Student: The target is ribonuclease P protein component: MRRVVKREHRILKNEQFQNIIKNGKLTKTPLCYGYFAPNELETLRVGVAVSKKIGNAVTRNKIKRQIKAIVRPYIKTHTGDFIIVAKKEINNSSFGDLVDAIAKIFDSNGD

The starting nanobody is: EVQLVESGGGLVQAGGSLRLSCAASGRTSSTHSYGWFRQAPGKERTFVARIIVDVDETYYADSVKGRFTISRDNAKNTVYLQMNSLKPEDTAIYYCAAEEVSSGGDREYYWGQGTQVTVSS

Predicted complex (target, then binder):
């Protein structure tokens, strides 16, 4: 079985993003907020939001890459739409702390 | 609990601008996000804009994106909606909303009384 990380595993449309932010179940962690809504696609879709207040483009892209890497294993075990909204505390945290925060979001939803 | 008072509504000609204010008071420390919604006569209340307090991420309905800006003054506990390039279809009662989130993740909205915006052609 081949693993493929494709753009279809991201939430691409503003309207889907807005609906999940508006209506989804919210999980608060020290490093990020997780929004979850079930979908009818039986796939995992994850969007990542990183505010300009957190850092420059290099910093924001690094955070996005870290979050995407952490969520990738959940493709096998979870379905639904997730949005991960980074908090500024990520800048002063370890990668392991971010793994734990994201695990809390996925442990609560989508399995 | 949190109380919300909107102001700044009025009559404006198409193409004009208006700035709405929402003063938040009471228990504001637990507020997760603020938003603006609007309701035209005979229609359902619809989303306009949202700002997440902790991170200042903003979100807009497609119909207002590029024309409206939500912002916040933390020192005054006030949320604003700057409305530019107004159109007659923007005519509605505009409501400020505050979202609180329980420890279990349940989301609760508190609403202001609304302020009327009328855009004449």
């Amino acid at each position: 079985m081949r693993r493929v990380v494709k753009r279809e595993h991201r939430i691409l449309k503003n309207e889907q993003f807005q609906n999940i932010i508006k209506n989804g179940k919210l999980t608060k962690t020290p490093l990020c907020y997780g929004y979850f809504a079930p979908n009818e696609l039986e796939t995992l879709r994850v969007g990542v939001a990183v505010s300009k207040k957190i850092g420059n483009a290099v910093t924001r892209n690094k955070i996005k890459r870290q979050i995407k890497a952490i969520v990738r294993p959940y493709i096998k075990t979870h379905t639904g739409d997730f949005i991960i909204v980074a908090k500024k505390e990520i800048n002063n945290s370890s990668f392991g702390d971010l793994v734990d925060a994201i695990a809390k979001i996925f442990d609560s939803n989508g399995d | 609990e949190v109380q919300l008072v909107e102001s700044g509504g009025g009559l404006v000609q198409a193409g004009g601008s208006l700035r709405l204010s929402c003063a938040a008071s009471g228990r504001t420390s637990s507020t997760h996000s603020y938003g603006w919604f609007r309701q035209a006569p005979g229609k359902e209340r619809t989303f306009v804009a949202r700002i997440i307090v902790d991170v200042d991420e903003t979100y807009y309905a497609d119909s207002v994106k590029g024309r409206f800006t939500i912002s916040r003054d933390n020192a005054k506990n006030t949320v604003y909606l700057q409305m530019n390039s107004l159109k007659p279809e923007d005519t509605a009662i505009y409501y400020c909303a505050a979202e609180e989130v329980s420890s279990g993740g349940d989301r609760e909205y508190y609403w202001g009384q609304g302020t009327q915006v009328t855009v004449s052609s």

Tutor: All structures and outcomes here are computed predictions, and none has been confirmed by experiment.

Student: Is Arg107Gln expected to increase the binder's affinity for the target?

Tutor: No, a decrease is expected. In CDR3, Arg107 hydrogen-bonds to the backbone of target Ile21, Lys22 and Gly24 and rests against Tyr35. The variant has no reliable binding pose, perhaps because shorter, neutral glutamine cannot span those backbone groups. The starting design remains the template, meaning the best design so far.

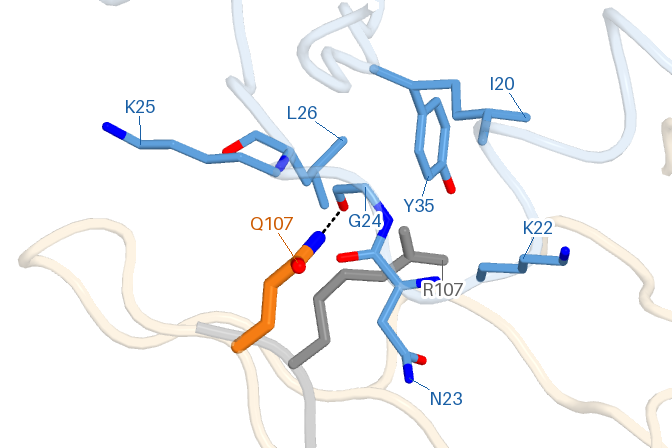
Arg107Gln, with the old side chain gray, the new one orange and target residues, including Lys22, Gly24 and Tyr35, blue. These views use one predicted model apiece and draw its polar contacts as dashes; only those that persist from model to model count as bonds in the text.

Student: Where does Glu57Asp stand relative to the template?

Tutor: Behind it in predicted binding. Glu57, in CDR2, touches target Ser51 and hydrogen-bonds to its backbone. Aspartate keeps the charge but is one carbon shorter, so reach may matter, although this complex is too uncertain to show it.

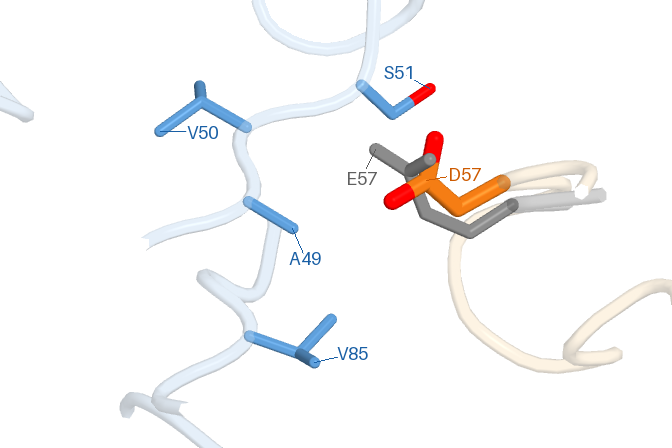
Glu57Asp beside target Ala49, Val50, Ser51 and Val85.

Student: After His32Arg, does the binder attach better?

Tutor: No, it is predicted to attach less well. His32, in CDR1, lies against target Leu26 and Tyr33 and hydrogen-bonds to Tyr35. A long, charged arginine probably fits poorly where a compact ring sits, and no dependable pose emerges.

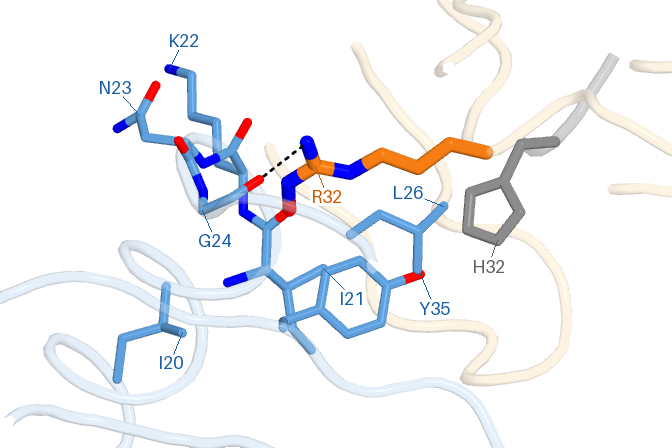
His32Arg with target residues including Gly24, Leu26 and Tyr35.

Student: Should His32Ile raise affinity?

Tutor: No, a drop is expected, again without a trustworthy pose. Isoleucine offers a hydrophobic surface, but has neither histidine's flat ring nor a group that could hydrogen-bond to target Tyr35.

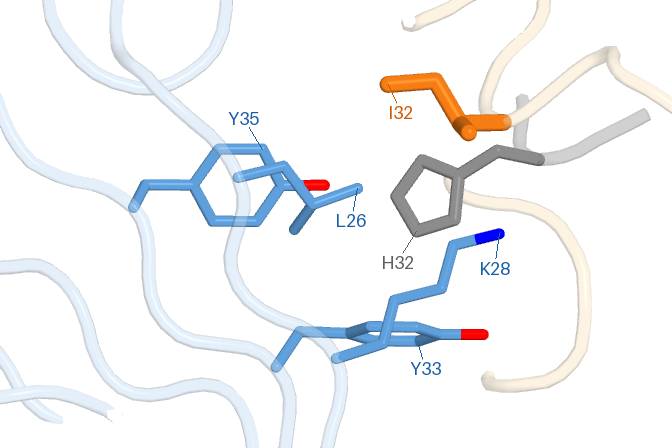
His32Ile beside target Leu26, Lys28, Tyr33 and Tyr35.

Student: How does Arg107Gly compare with the template?

Tutor: It falls behind in the predictions. Glycine removes the whole side chain that engages the target's backbone and Tyr35, and may also loosen the loop. The binder's placement becomes uncertain.

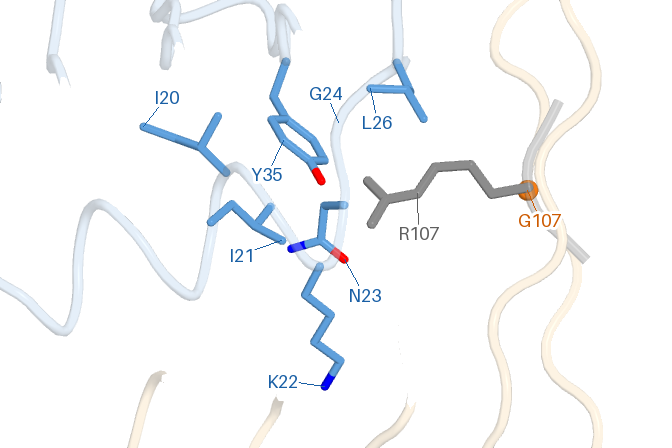
Arg107Gly with target residues including Ile21, Lys22, Gly24 and Tyr35.

Student: Does the binder hold on better with Asp54Ser?

Tutor: No, modelled binding is weaker. Asp54, in CDR2, forms a salt bridge with target Lys87 and both touches and hydrogen-bonds to Tyr33. Serine's contacts cannot be assigned, but it lacks the negative charge that lysine presumably favors.

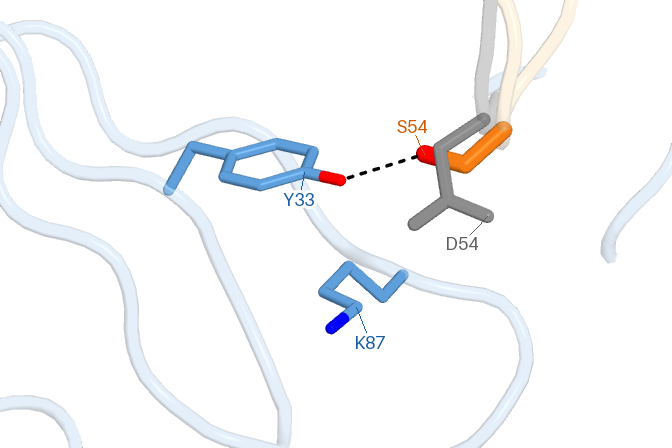
Asp54Ser beside target Tyr33 and Lys87.

Student: Is Gly104Arg expected to improve affinity?

Tutor: No change is expected. This CDR3 position only grazes target Lys25 with either residue. Binder Tyr109 loses its hydrogen bond to the backbone of target Lys22, at no evident net cost. The mutation is not carried forward.

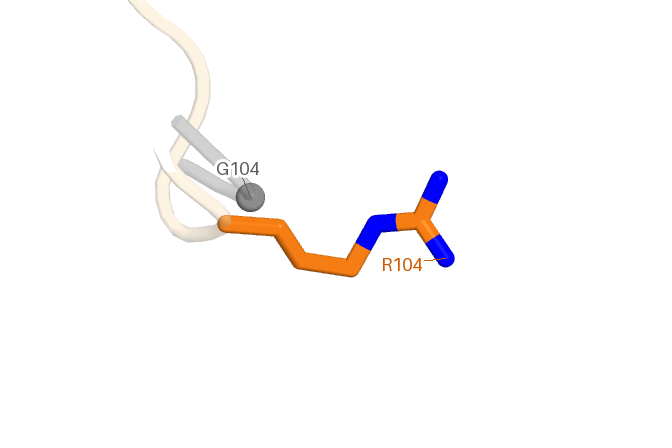
Gly104Arg, with no target residue near enough to be drawn.

Student: Where does Val55Ile stand?

Tutor: Behind the template, as computed. Val55, in CDR2, contacts target Lys87, and its backbone hydrogen-bonds to Ser51. Isoleucine adds just one carbon, yet the pose becomes unreliable, so the contacts cannot say what goes amiss.

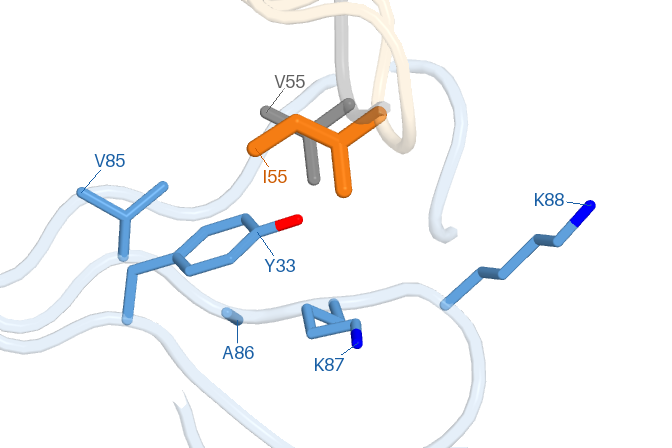
Val55Ile with target residues including Tyr33, Val85 and Lys87.

Student: Does Arg50Glu make the binder attach better?

Tutor: No, it is predicted to attach less well. Arg50, in CDR2, lies along target Ile21 and Lys22. An acid near lysine might seem attractive, but the variant has no convincing pose. Arginine's long side chain may supply packing that glutamate cannot.

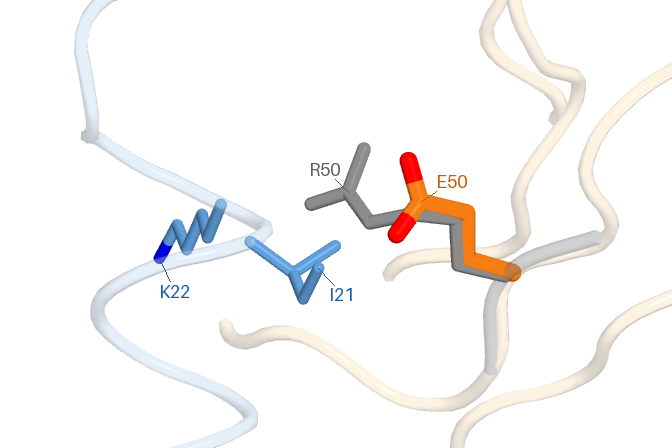
Arg50Glu, laid onto the earlier design's pose, beside target Ile21 and Lys22.

Student: Would Tyr59Arg increase affinity?

Tutor: No, a decrease is expected. Tyr59, in CDR2, sits against target Phe17, Gln18 and Ile21. That largely hydrophobic patch may be a poor home for a charge, though arginine's position cannot be trusted.

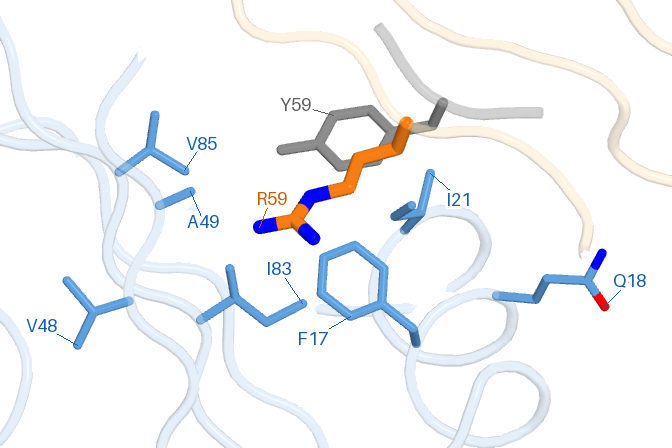
Tyr59Arg with target residues including Phe17, Gln18, Ile21 and Val85.

Student: And how does Tyr59Lys compare with the template?

Tutor: It also trails in predicted binding, with no settled pose. It likewise trades an aromatic ring for a positive charge, which fits the same reading of this patch.

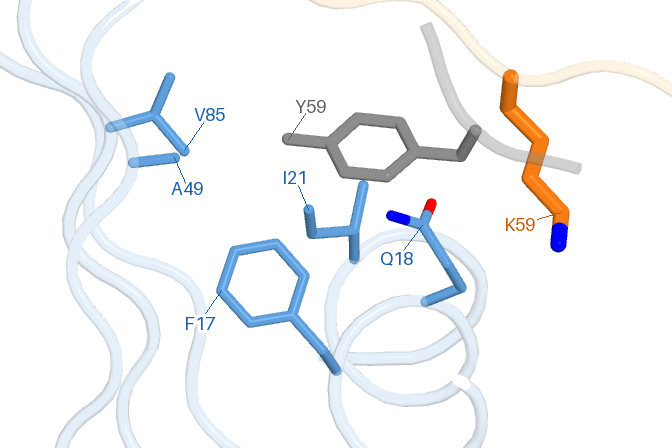
Tyr59Lys beside target Phe17, Gln18, Ile21, Ala49 and Val85.

Student: After Glu99Asp, does the binder attach better?

Tutor: Yes, it is predicted to attach far better, and this variant becomes the template. Neither residue at this CDR3 position keeps a steady contact with the target. Elsewhere, binder Phe37 and Tyr109 gain packing against target Lys22, and binder Val55 against target Tyr33, while Val55 and Glu57 lose backbone-mediated hydrogen bonds with target Ser51. The effect seems indirect, perhaps a change in how the loop sits.

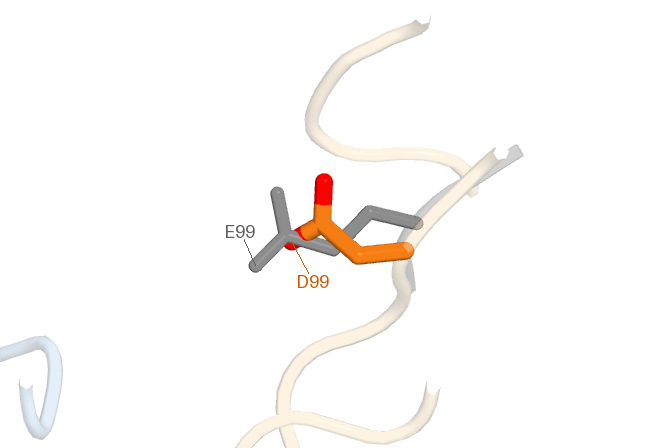
Glu99Asp, with no target residue near enough to be drawn.

Student: Is Gly105Ala expected to add affinity to this new template?

Tutor: No, a decrease is expected. Here Gly105, in CDR3, makes a backbone-to-backbone hydrogen bond with target Leu26, whereas alanine has no lasting contact. Binder Val55 also leaves target Tyr33, and new hydrogen bonds from binder Arg50 and Arg107 do not compensate. The loop may need glycine's small size or flexibility.

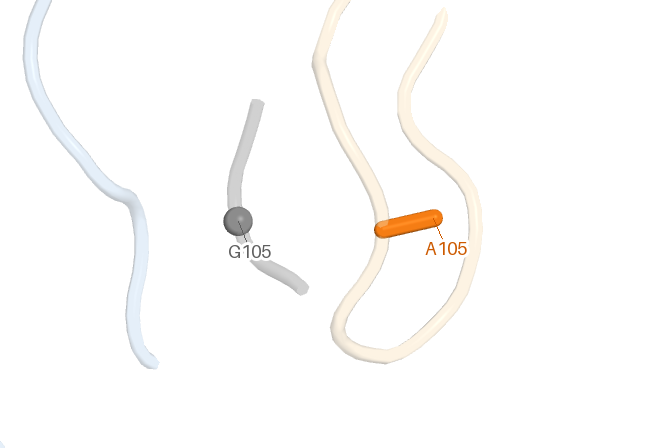
Gly105Ala, with the old binder laid onto the new pose and no target residue near enough to be drawn.

Student: Where does Tyr59Met stand relative to the template?

Tutor: Ahead in predicted binding, so it is kept alongside Glu99Asp. In the template, tyrosine touches target Phe17 and Gln18; methionine reaches Ile21 as well. Binder Arg50 gives up packing against target Lys22 and hydrogen-bonds to Gln18, binder Trp111 meets Lys22, and binder Glu57 regains its bond to the Ser51 backbone. Methionine is flexible like lysine and arginine but uncharged, which probably suits this patch, although those were tried on an earlier template.

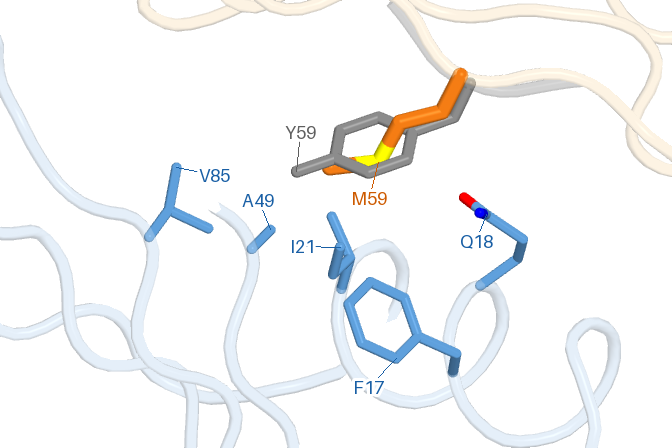
Tyr59Met beside target Phe17, Gln18, Ile21, Ala49 and Val85.

Student: On this template, does Glu57Asp help the binder attach?

Tutor: No, it is predicted to attach far less well. Glutamate hydrogen-bonds to both the backbone and side chain of target Ser51, while aspartate merely touches that residue. Binder Arg50, Val55 and Trp111 lose contacts too. Shortening this acid costs on both templates, which points to reach.

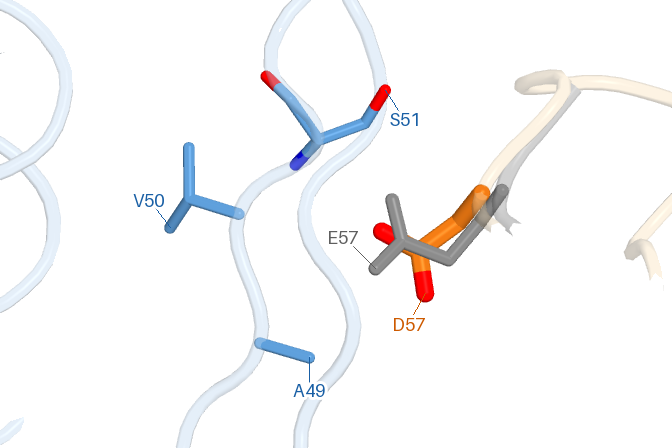
Glu57Asp beside target Ala49, Val50 and Ser51.

Student: Should His32Leu increase affinity?

Tutor: No, a large decrease is expected, and no credible pose remains. Leucine cannot reproduce histidine's hydrogen bond to target Tyr35. Together with the arginine and isoleucine variants, this suggests that the site favors a compact polar ring.

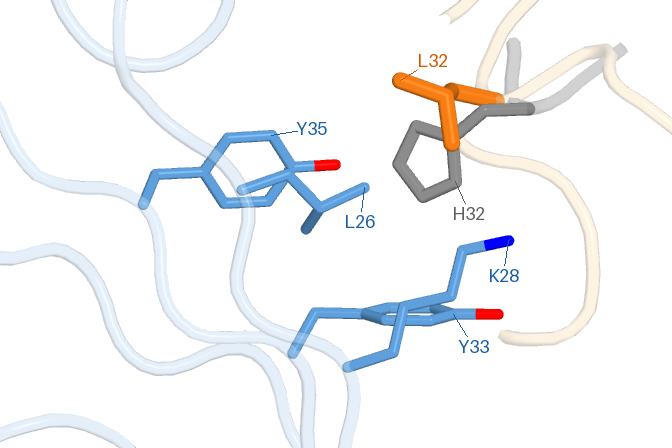
His32Leu beside target Leu26, Lys28, Tyr33 and Tyr35.

Student: How does Gly105Leu compare with the template?

Tutor: It is far behind in computed binding. As with alanine, the backbone bond to target Leu26 disappears. Binder Glu57 also loses a hydrogen bond to target Ser51, and binder Asp62 its packing against target Asn14. A side chain here probably keeps the backbones from pairing.

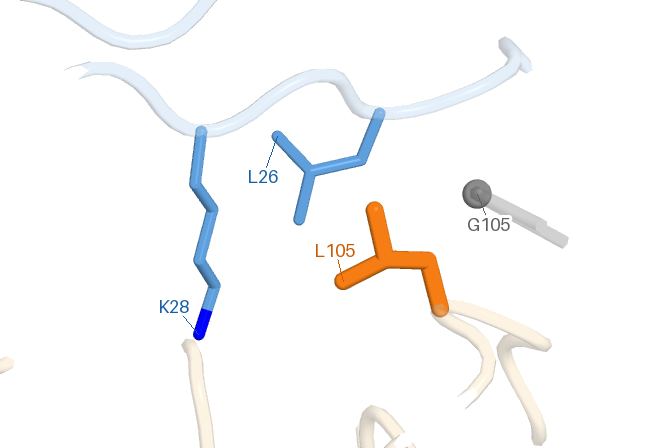
Gly105Leu beside target Leu26 and Lys28.

Student: Does the binder attach better after Val55Leu?

Tutor: Yes, modelled binding improves, and the mutation joins the template. Leucine touches target Tyr33 and Lys87 just as valine does, so the differences lie nearby. Binder Asp54 gains a salt bridge with target Lys28, the backbone of binder Asp56 bonds to target Lys53, and binder Met59 reaches target Val85. Some packing by Asp54 and Asp56 is lost, as is Glu57's bond to the target backbone. Leucine branches farther from the main chain than valine or isoleucine, which may let CDR2 settle differently, though isoleucine was tried only on the starting design.

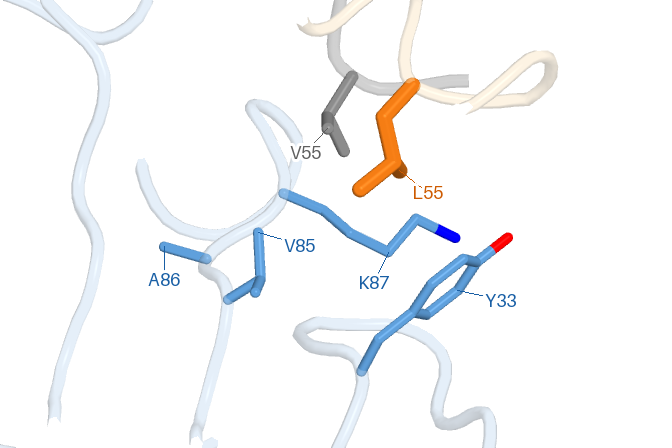
Val55Leu beside target Tyr33, Val85, Ala86 and Lys87.

Student: Is Tyr109Met expected to raise affinity?

Tutor: No, a large drop is expected. Tyr109, in CDR3, lies against target Lys22 and hydrogen-bonds to its backbone. Methionine, lacking the ring and hydroxyl, maintains neither contact. Binder Arg107 picks up a bond to that backbone, apparently too little to compensate.

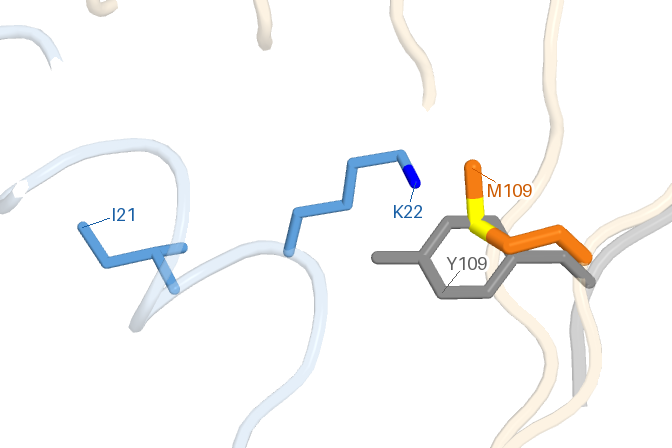
Tyr109Met beside target Ile21 and Lys22.

Student: Which design comes out best overall?

Tutor: Val55Leu+Tyr59Met+Glu99Asp, which has a confidently modelled interface and is predicted to bind far better than the start. Its sequence is: EVQLVESGGGLVQAGGSLRLSCAASGRTSSTHSYGWFRQAPGKERTFVARIIVDLDETMYADSVKGRFTISRDNAKNTVYLQMNSLKPEDTAIYYCAADEVSSGGDREYYWGQGTQVTVSS

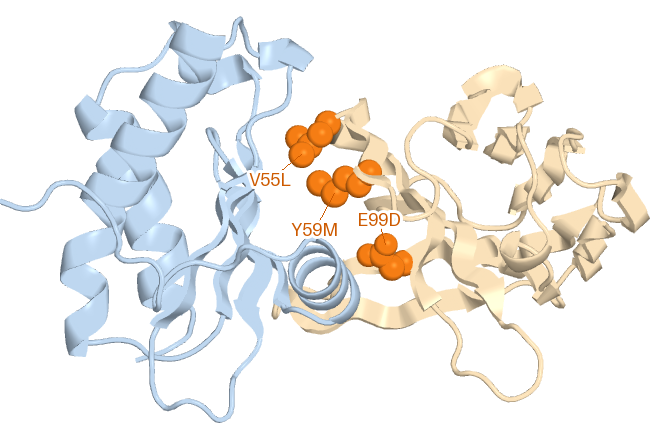
The final complex, with the target pale blue, the binder pale orange and the side chains of Val55Leu+Tyr59Met+Glu99Asp as orange spheres.

Student: What does this target want from a binder?

Tutor: The predictions favor hydrogen-bonding partners of the proper length and shape. On the binder, that means histidine at 32 for target Tyr35, glutamate at 57 for target Ser51, and arginine at 107 and tyrosine at 109 for the target backbone between Ile21 and Gly24. Glycine at 105 appears to let CDR3 pair with target Leu26.

They also favor aspartate at 54 near the target's lysines, arginine at 50 along target Gln18 and Ile21, and uncharged packing from leucine at 55 and methionine at 59. Aspartate at 99 brings a large predicted gain without steady target contact, so positions behind the interface deserve attention.

They argue against positive charge at 59, an acid at 50, a shorter acid at 57, a side chain at 105, and aliphatic replacements for the rings at 32 and 109.